The target is an HTH cro/C1-type domain-containing protein, or possibly one domain of it.

Target sequence: MTGPELKQLRNDLSDALERKLTAADMAKLCGLPEQGGGDTIRRWEVSGPTPSATKVLRVLAMASERYPILEKFDIFDRHDVREEDRPAKRAAFRQQMRDEARRRLG

Starting nanobody, numbered sequentially along the chain: QVQLQESGGGLVQPGGSLRLSCAASGTSLFLLFMGWYRQAPGKERELVASIMSDGSTAYAESVEGRFTISRDNVKNTLYLQMNSLKPEDTAMYYCRDFLLDSWGQGTQVTVSS

Folding the sequences together gives this model.
Amino acid sequence: MTGPELKQLRNDLSDALERKLTAADMAKLCGLPEQGGGDTIRRWEVSGPTPSATKVLRVLAMASERYPILEKFDIFDRHDVREEDRPAKRAAFRQQMRDEARRRLG
Amino acid sequence: QVQLQESGGGLVQPGGSLRLSCAASGTSLFLLFMGWYRQAPGKERELVASIMSDGSTAYAESVEGRFTISRDNVKNTLYLQMNSLKPEDTAMYYCRDFLLDSWGQGTQVTVSS
Repeated sequence: MTGPELKQLRNDLSDALERKLTAADMAKLCGLPEQGGGDTIRRWEVSGPTPSATKVLRVLAMASERYPILEKFDIFDRHDVREEDRPAKRAAFRQQMRDEARRRLG
Repeated sequence: QVQLQESGGGLVQPGGSLRLSCAASGTSLFLLFMGWYRQAPGKERELVASIMSDGSTAYAESVEGRFTISRDNVKNTLYLQMNSLKPEDTAMYYCRDFLLDSWGQGTQVTVSS
């Protein structure tokens, strides 16, 4: 993930959560320290996040319909989810992600 | 960063029970798609149980009816209840977060025949 892609993700998550996310809000969702976490996000929006942070940010991206990451997981096969039911289950998961993110932000 | 730490392994007699735990530290957003894997000596790592965001579960045939996966999102902990243990269940057990593609270090389960 590049710095510009992270900046775009913050905008897309802001749309998904229906609130303007600050760098500090993004830091909180990533589990970064309260002190300095916002500065870290701003630096990553220029130079790119670490590989480990990129994994967390990709999970957060699942809250946005713009990021069809859930279509790449095989867990629905393991749980016998019919193909016709998968769009609804992905939508429900995205709503869970949004609700959880809102809860963490307060 | 999210760190996964397994515990609860040990030595048990055939027919015994153990409860494995997997504690997540860091962010709690990511216990929604979780699984337990095991690897016996000389064998490939295999998925034994998984749990989806809606609470639905799936099991390998070899453990179905004996093992139960569960999740406590308040404690950020994944569990594997292992009943009616067999020597064939002897393995290193790992938890995995499917969304982060993250693994714990493992906990050893030994079922003595």

Every structure here is a computed model, and every binding outcome is a prediction drawn from such models, not a measurement.

The first design combines F33M, S53Q and L99V, and is predicted to bind far more weakly than the starting nanobody. The binder's original Phe33 and Leu99 cover a hydrophobic patch that includes the target's Val59, Phe73, Ile75 and Phe93, while its Ser53 also meets Phe93. The variant has no reliable modeled position. Losing an aromatic ring and shortening a leucine may leave the patch poorly filled. The starting nanobody remains the current lead.

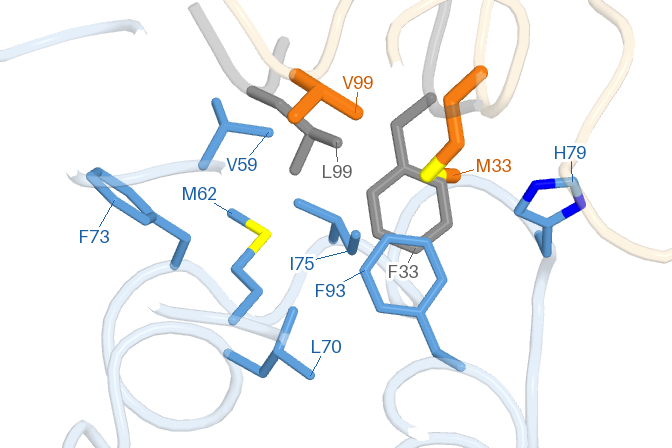
L99V and F33M near the target's Val59, Ile75 and Phe93, with old side chains gray, new ones orange and target residues blue. These views use one predicted model apiece and draw its polar contacts as dashes; the discussion ignores those that don't recur across predictions.

With L29K, S56N and L100D, computed binding goes down sharply, and the substitutions are dropped. In the lead, the binder's Leu29 rests against the target's Leu29 and Arg104, its Ser56 hydrogen-bonds to His79, and its Leu100 lies on Lys55, Val56 and Val59. No dependable complex emerges for the variant. Charges replacing two leucines would be costly to bury, though the individual effects cannot be separated.

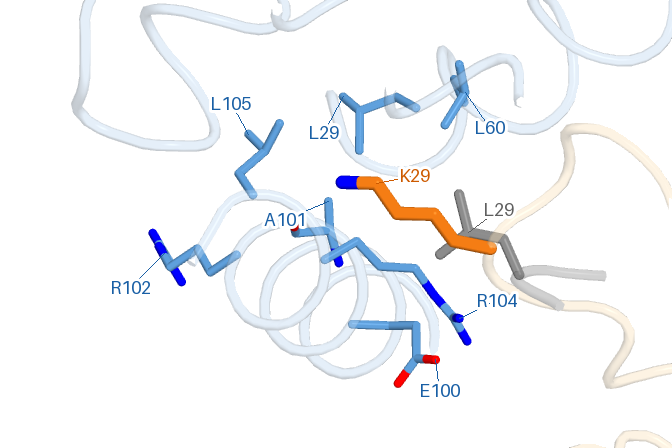
L29K overlaid on the lead's pose, near the target's Leu29 and Arg104.

Pairing S53Y with L100M improves predicted binding. In CDR2, the binder's Ser53 touched the target's Phe93 and made a backbone hydrogen bond to Gln96. Tyrosine lays a ring along Ala92, Phe93 and Gln96 of that helix and hydrogen-bonds to the backbone of Lys89. Met100 in CDR3 keeps the leucine's partners, so the tyrosine is the likelier, though unproven, source of the gain. This design becomes the current lead.

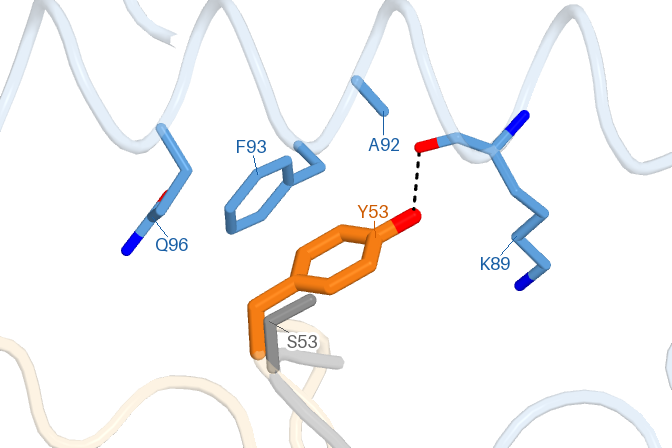
S53Y beside the target's Lys89, Ala92, Phe93 and Gln96.

The single substitution L32F is predicted to bind more tightly. Leucine at this CDR1 position already contacts the target's Phe93, Gln96 and Met97. Phenylalanine preserves those contacts and extends to Glu100, a turn farther along the helix. The broader ring probably covers more surface while remaining nonpolar, and it is carried forward.

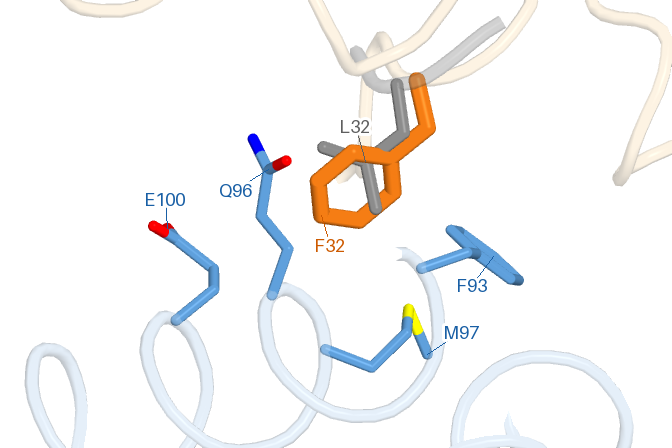
L32F against the target's Phe93, Gln96, Met97 and Glu100.

L29R together with L99Y is expected to give a much weaker binder. The lead's Leu29 makes a backbone hydrogen bond to the target's Arg104, and its Leu99 sits among Val59, Met62, Phe73 and Phe93. The variant cannot be placed with confidence. Arginine may be repelled by the target's Arg104, and tyrosine may be too large and polar for the leucine's pocket. Neither is kept.

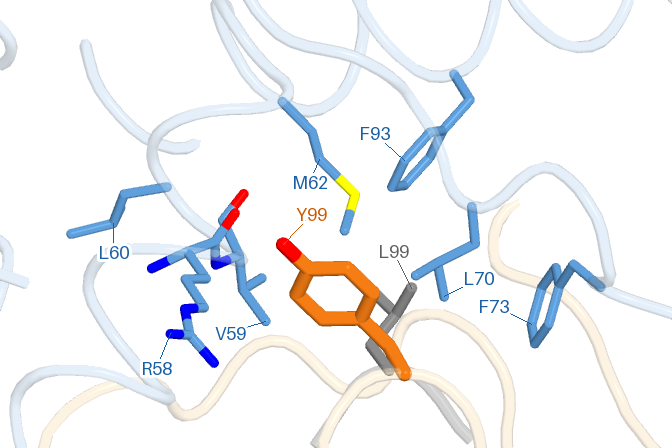
L99Y overlaid on the lead's pose, among the target's Val59, Met62, Phe73 and Phe93.

The combination of F33W, S56Q and F98R is predicted to impair binding severely. The binder's Phe33 reached the target's Phe73, Ile75 and Phe93, but tryptophan retains only Ile75. Gln56 gives up the serine's hydrogen bond to His79, and Arg98 finds no lasting partner where phenylalanine met Phe73 and Ile75. Longer side chains evidently do not guarantee more contact, and the lead stands.

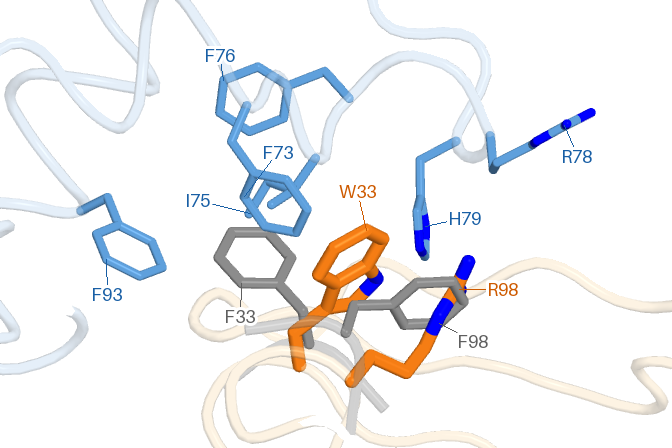
F33W and F98R near the target's Phe73, Ile75 and Phe93.

T57E leaves predicted binding essentially unchanged. Threonine and glutamate alike only graze the target's His79, which suggests that this CDR2 position is peripheral enough to tolerate a charge. Elsewhere, the binder's Leu29 loses its hydrogen bond to the target's Arg104 and its Phe30 loses contact with Met97, without evident cost. The lead keeps threonine.

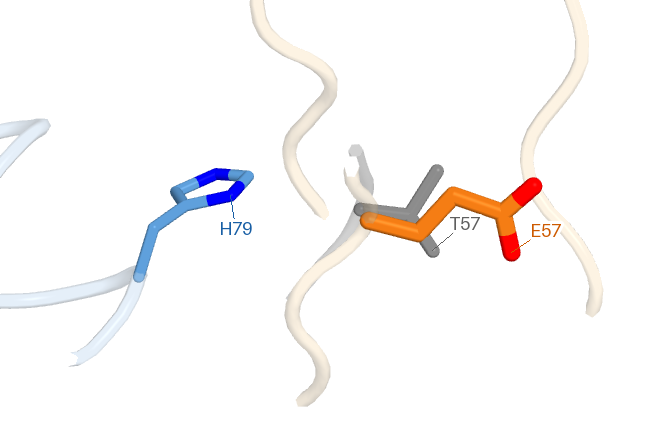
T57E next to the target's His79.

On its own, F98K greatly reduces predicted binding. The CDR3 phenylalanine leans on the target's Phe73 and Ile75, whereas lysine merely brushes Phe73 and Arg78. The binder's Met52 also loses the target's Ile75, and its Ser56 and Ala58 lose His79. Trading a ring for a positive charge near an arginine thus seems to loosen the CDR2 contacts as well. Phe98 stays.

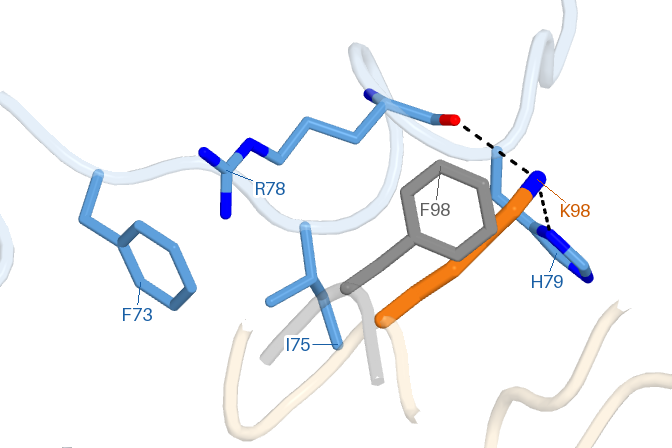
F98K near the target's Phe73, Ile75 and Arg78.

A design carrying L29S, F30W and M100L is expected to be a stronger binder. The binder's Phe30 contacted the target's Leu60, Met97 and Glu100; tryptophan keeps these and adds Leu29, Ala101 and Arg104, bridging separate helices. The binder's Ser29 lacks the earlier backbone hydrogen bond to Arg104, and its restored Leu100 holds Val56 and Val59 but not Lys55. The large indole is the most plausible contributor, although it is not tested alone. All three substitutions enter the current lead.

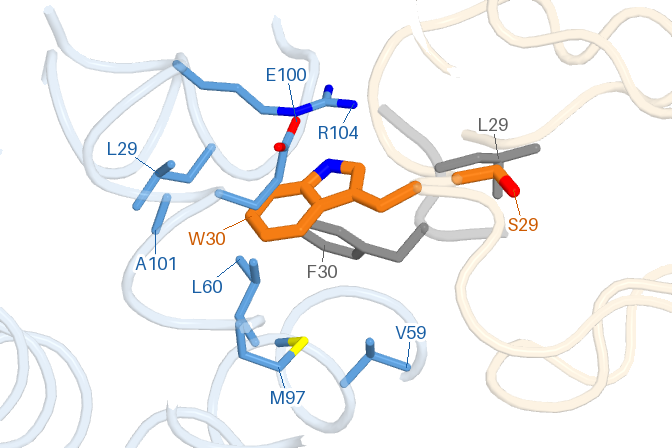
F30W and L29S near the target's Leu29, Leu60, Met97, Ala101 and Arg104.

Computed binding drops steeply with L99K. The binder's leucine is surrounded by the target's Val59, Phe73 and Phe93, and the lysine variant yields no trustworthy binding arrangement. These nonpolar side chains offer nothing to replace the water that a charged amino group would shed, which probably explains the loss. Leucine is retained.

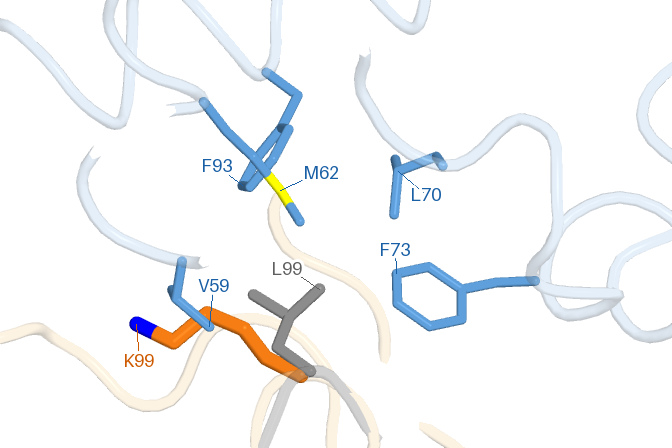
L99K overlaid on the lead's pose, among the target's Val59, Phe73 and Phe93.

Introducing Y53F, A58S and F98M reduces predicted binding. The binder's Phe53 still lies along the target's Ala92, Phe93 and Gln96, but the hydrogen bonds to Lys89 and Gln96 are gone. Met98 loses the target's Ile75 and only skims Phe73. Ser58 keeps His79 and adds a hydrogen bond to the backbone of the target's Arg78, apparently too little to compensate. The lead is unchanged.

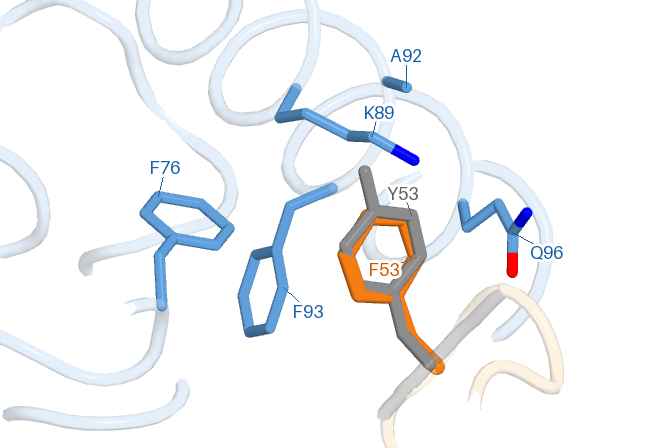
Y53F beside the target's Lys89, Ala92, Phe93 and Gln96.

The design with W30L and I51T is predicted to bind much more weakly. Of the tryptophan's partners on the target, leucine reaches only Met97 and Glu100, and the binder's Phe32 slips away from Glu100. Position 51 in CDR2 makes only marginal contact with either side chain, so the smaller residue at 30 is the more visible explanation. Both substitutions are discarded.

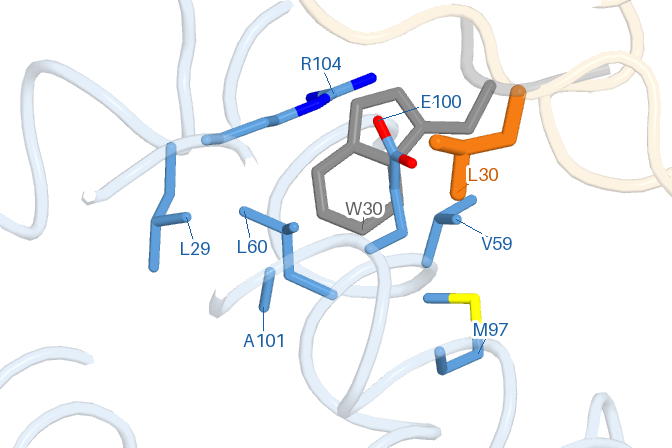
W30L near the target's Leu29, Leu60, Met97, Glu100 and Arg104.

When M52L, R96S and L99I are combined, computed binding goes far down. The binder's Leu52 misses the target's Val81, which methionine reached, and its Ile99 exchanges Phe93 for Met62. Binder position 96 has no persistent target contact before or after. CDR1 gains contacts with the target's Gly31, Val59 and Arg104, but Ser56 releases His79 and Leu100 releases Val56. The pattern suggests a shifted, poorer fit, and the design is set aside.

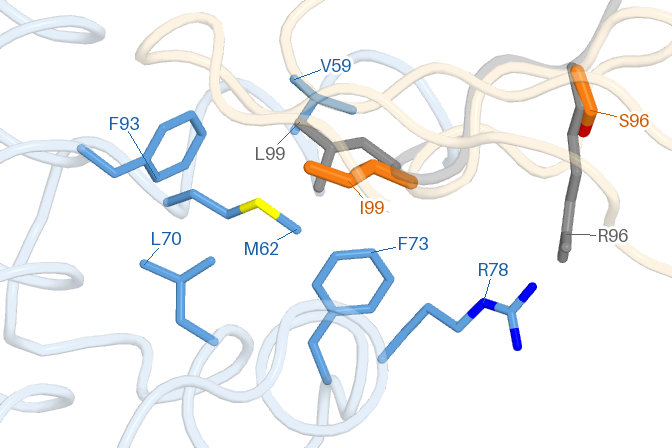
L99I and R96S, with the target's Val59, Met62, Phe73, Arg78 and Phe93.

W30Q, I51S and A58Y together are predicted to impair binding heavily, and none is adopted. In the lead, Trp30 spans the target's helices, Ile51 scarcely meets the target's His79, and Ala58 fits against that histidine. Modeling does not settle on a complex for the variant. Glutamine removes a broad nonpolar face, and tyrosine may crowd the histidine; either could be responsible.

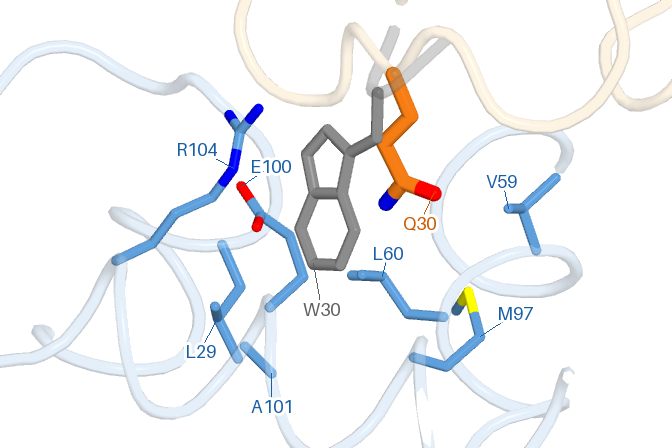
W30Q overlaid on the lead's pose, near the target's Leu29, Leu60 and Met97.

W30D alone is expected to make a far weaker binder. The tryptophan's contacts, from the target's Leu29 and Leu60 across to Ala101 and Arg104, give way to an uncertain placement of the whole nanobody. Aspartate is short and charged, and would sit near hydrophobic residues and the target's Glu100. Any attraction to Arg104 appears insufficient, so Trp30 remains.

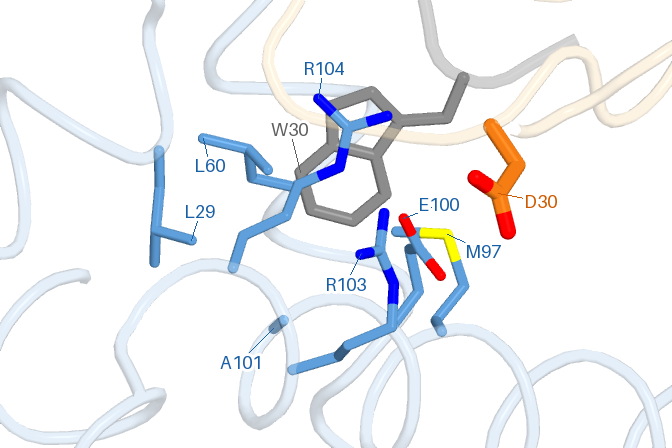
W30D overlaid on the lead's pose, near the target's Leu60, Glu100 and Arg104.

With F32Y and D54N, predicted binding is greatly reduced. The binder's Phe32 lies against the target's Phe93, Gln96, Met97 and Glu100, and its Asp54 forms a salt bridge with Lys89. The variant has no well-defined bound position. An added hydroxyl may be hard to accommodate against the helix, and neutral asparagine cannot make the ion pair, but their shares are unknown. The lead keeps both residues.

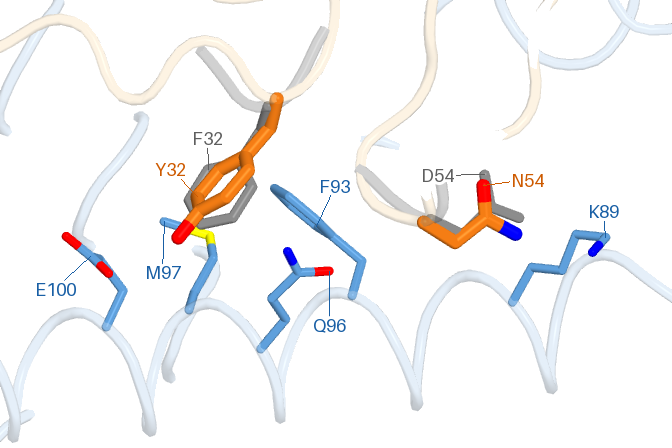
F32Y and D54N near the target's Lys89, Phe93, Gln96 and Met97.

Computed binding falls markedly for M52I with L99I. The binder's Ile52 keeps the target's Ile75 and His79 but loses Phe76 and Val81, while its Ile99 gains Met62 at the expense of Val59 and Phe93. Tyr53 picks up the target's Phe76, but Trp30, Leu47 and Ser56 of the binder each lose a contact. Isoleucine branches close to the backbone, so shape may matter here as much as hydrophobicity. Neither substitution is retained.

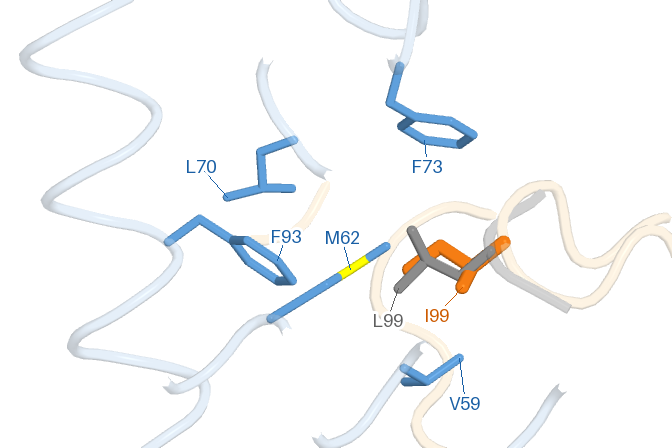
L99I among the target's Val59, Met62, Phe73 and Phe93.

Y53E with A58P is predicted to bind far more weakly. Glutamate forms a salt bridge with the target's Arg78 and touches Phe76 and Phe93, but abandons the tyrosine's contacts with Lys89, Ala92 and Gln96. Pro58 no longer holds the target's His79. The binder's Phe33 also loses Ile75 and Phe93, and its framework Leu47 loses Arg78. The new ion pair seems a poor exchange for this much packing, and the lead stands.

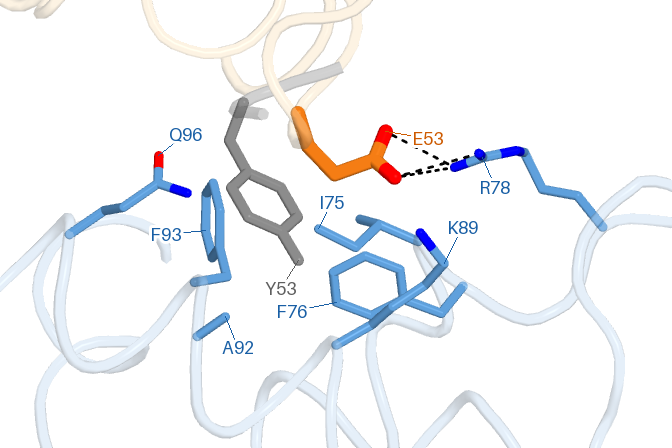
Y53E with the target's Phe76, Arg78, Lys89 and Phe93.

The best design overall carries L29S, F30W, L32F and S53Y, with position 100 back at leucine. Its interface is modeled with confidence, and it is predicted to bind far more tightly than the starting nanobody.

Final sequence: QVQLQESGGGLVQPGGSLRLSCAASGTSSWLFFMGWYRQAPGKERELVASIMYDGSTAYAESVEGRFTISRDNVKNTLYLQMNSLKPEDTAMYYCRDFLLDSWGQGTQVTVSS

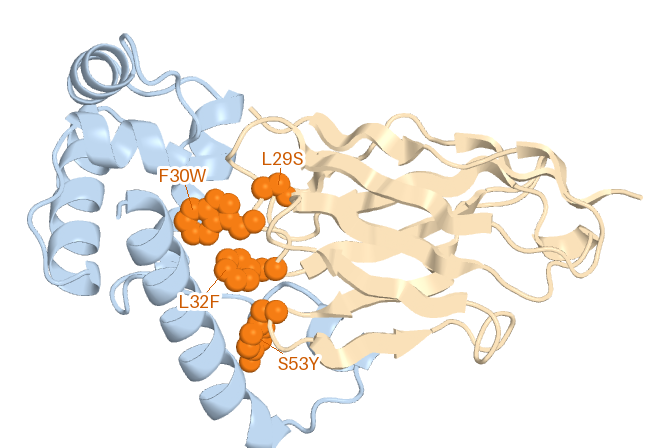
The final complex, with the target pale blue, the binder pale orange and the side chains that differ from the start as orange spheres.

The predictions favor a binder that covers the target's helical surface with aromatic rings. Tryptophan at binder position 30 spans the target's Leu29, Leu60 and Met97 through Arg104, phenylalanine at 32 follows the helix from Phe93 to Glu100, and tyrosine at 53 combines ring contact with a hydrogen bond to the Lys89 backbone.

Around the target's Val59, Phe73, Ile75 and Phe93, they favor keeping the binder's Phe33, Phe98 and Leu99, flanked by the long, flexible Met52 and by leucine or methionine at 100. The preferred designs also keep the binder's Asp54 paired with the target's Lys89, and its Ser50 and Ser56 hydrogen-bonded to His79, with a small Ala58 alongside. Binder position 57 tolerates glutamate, and 29 can be serine.

The clearest things to avoid are charges in place of the binder's hydrophobic residues, since Asp30, Lys98 and Lys99 each sharply lower predicted binding alone. Smaller side chains at 30, reshaped ones at 33, 52 and 99, and loss of the Asp54 charge also appear unfavorable, though that evidence comes only from combined substitutions.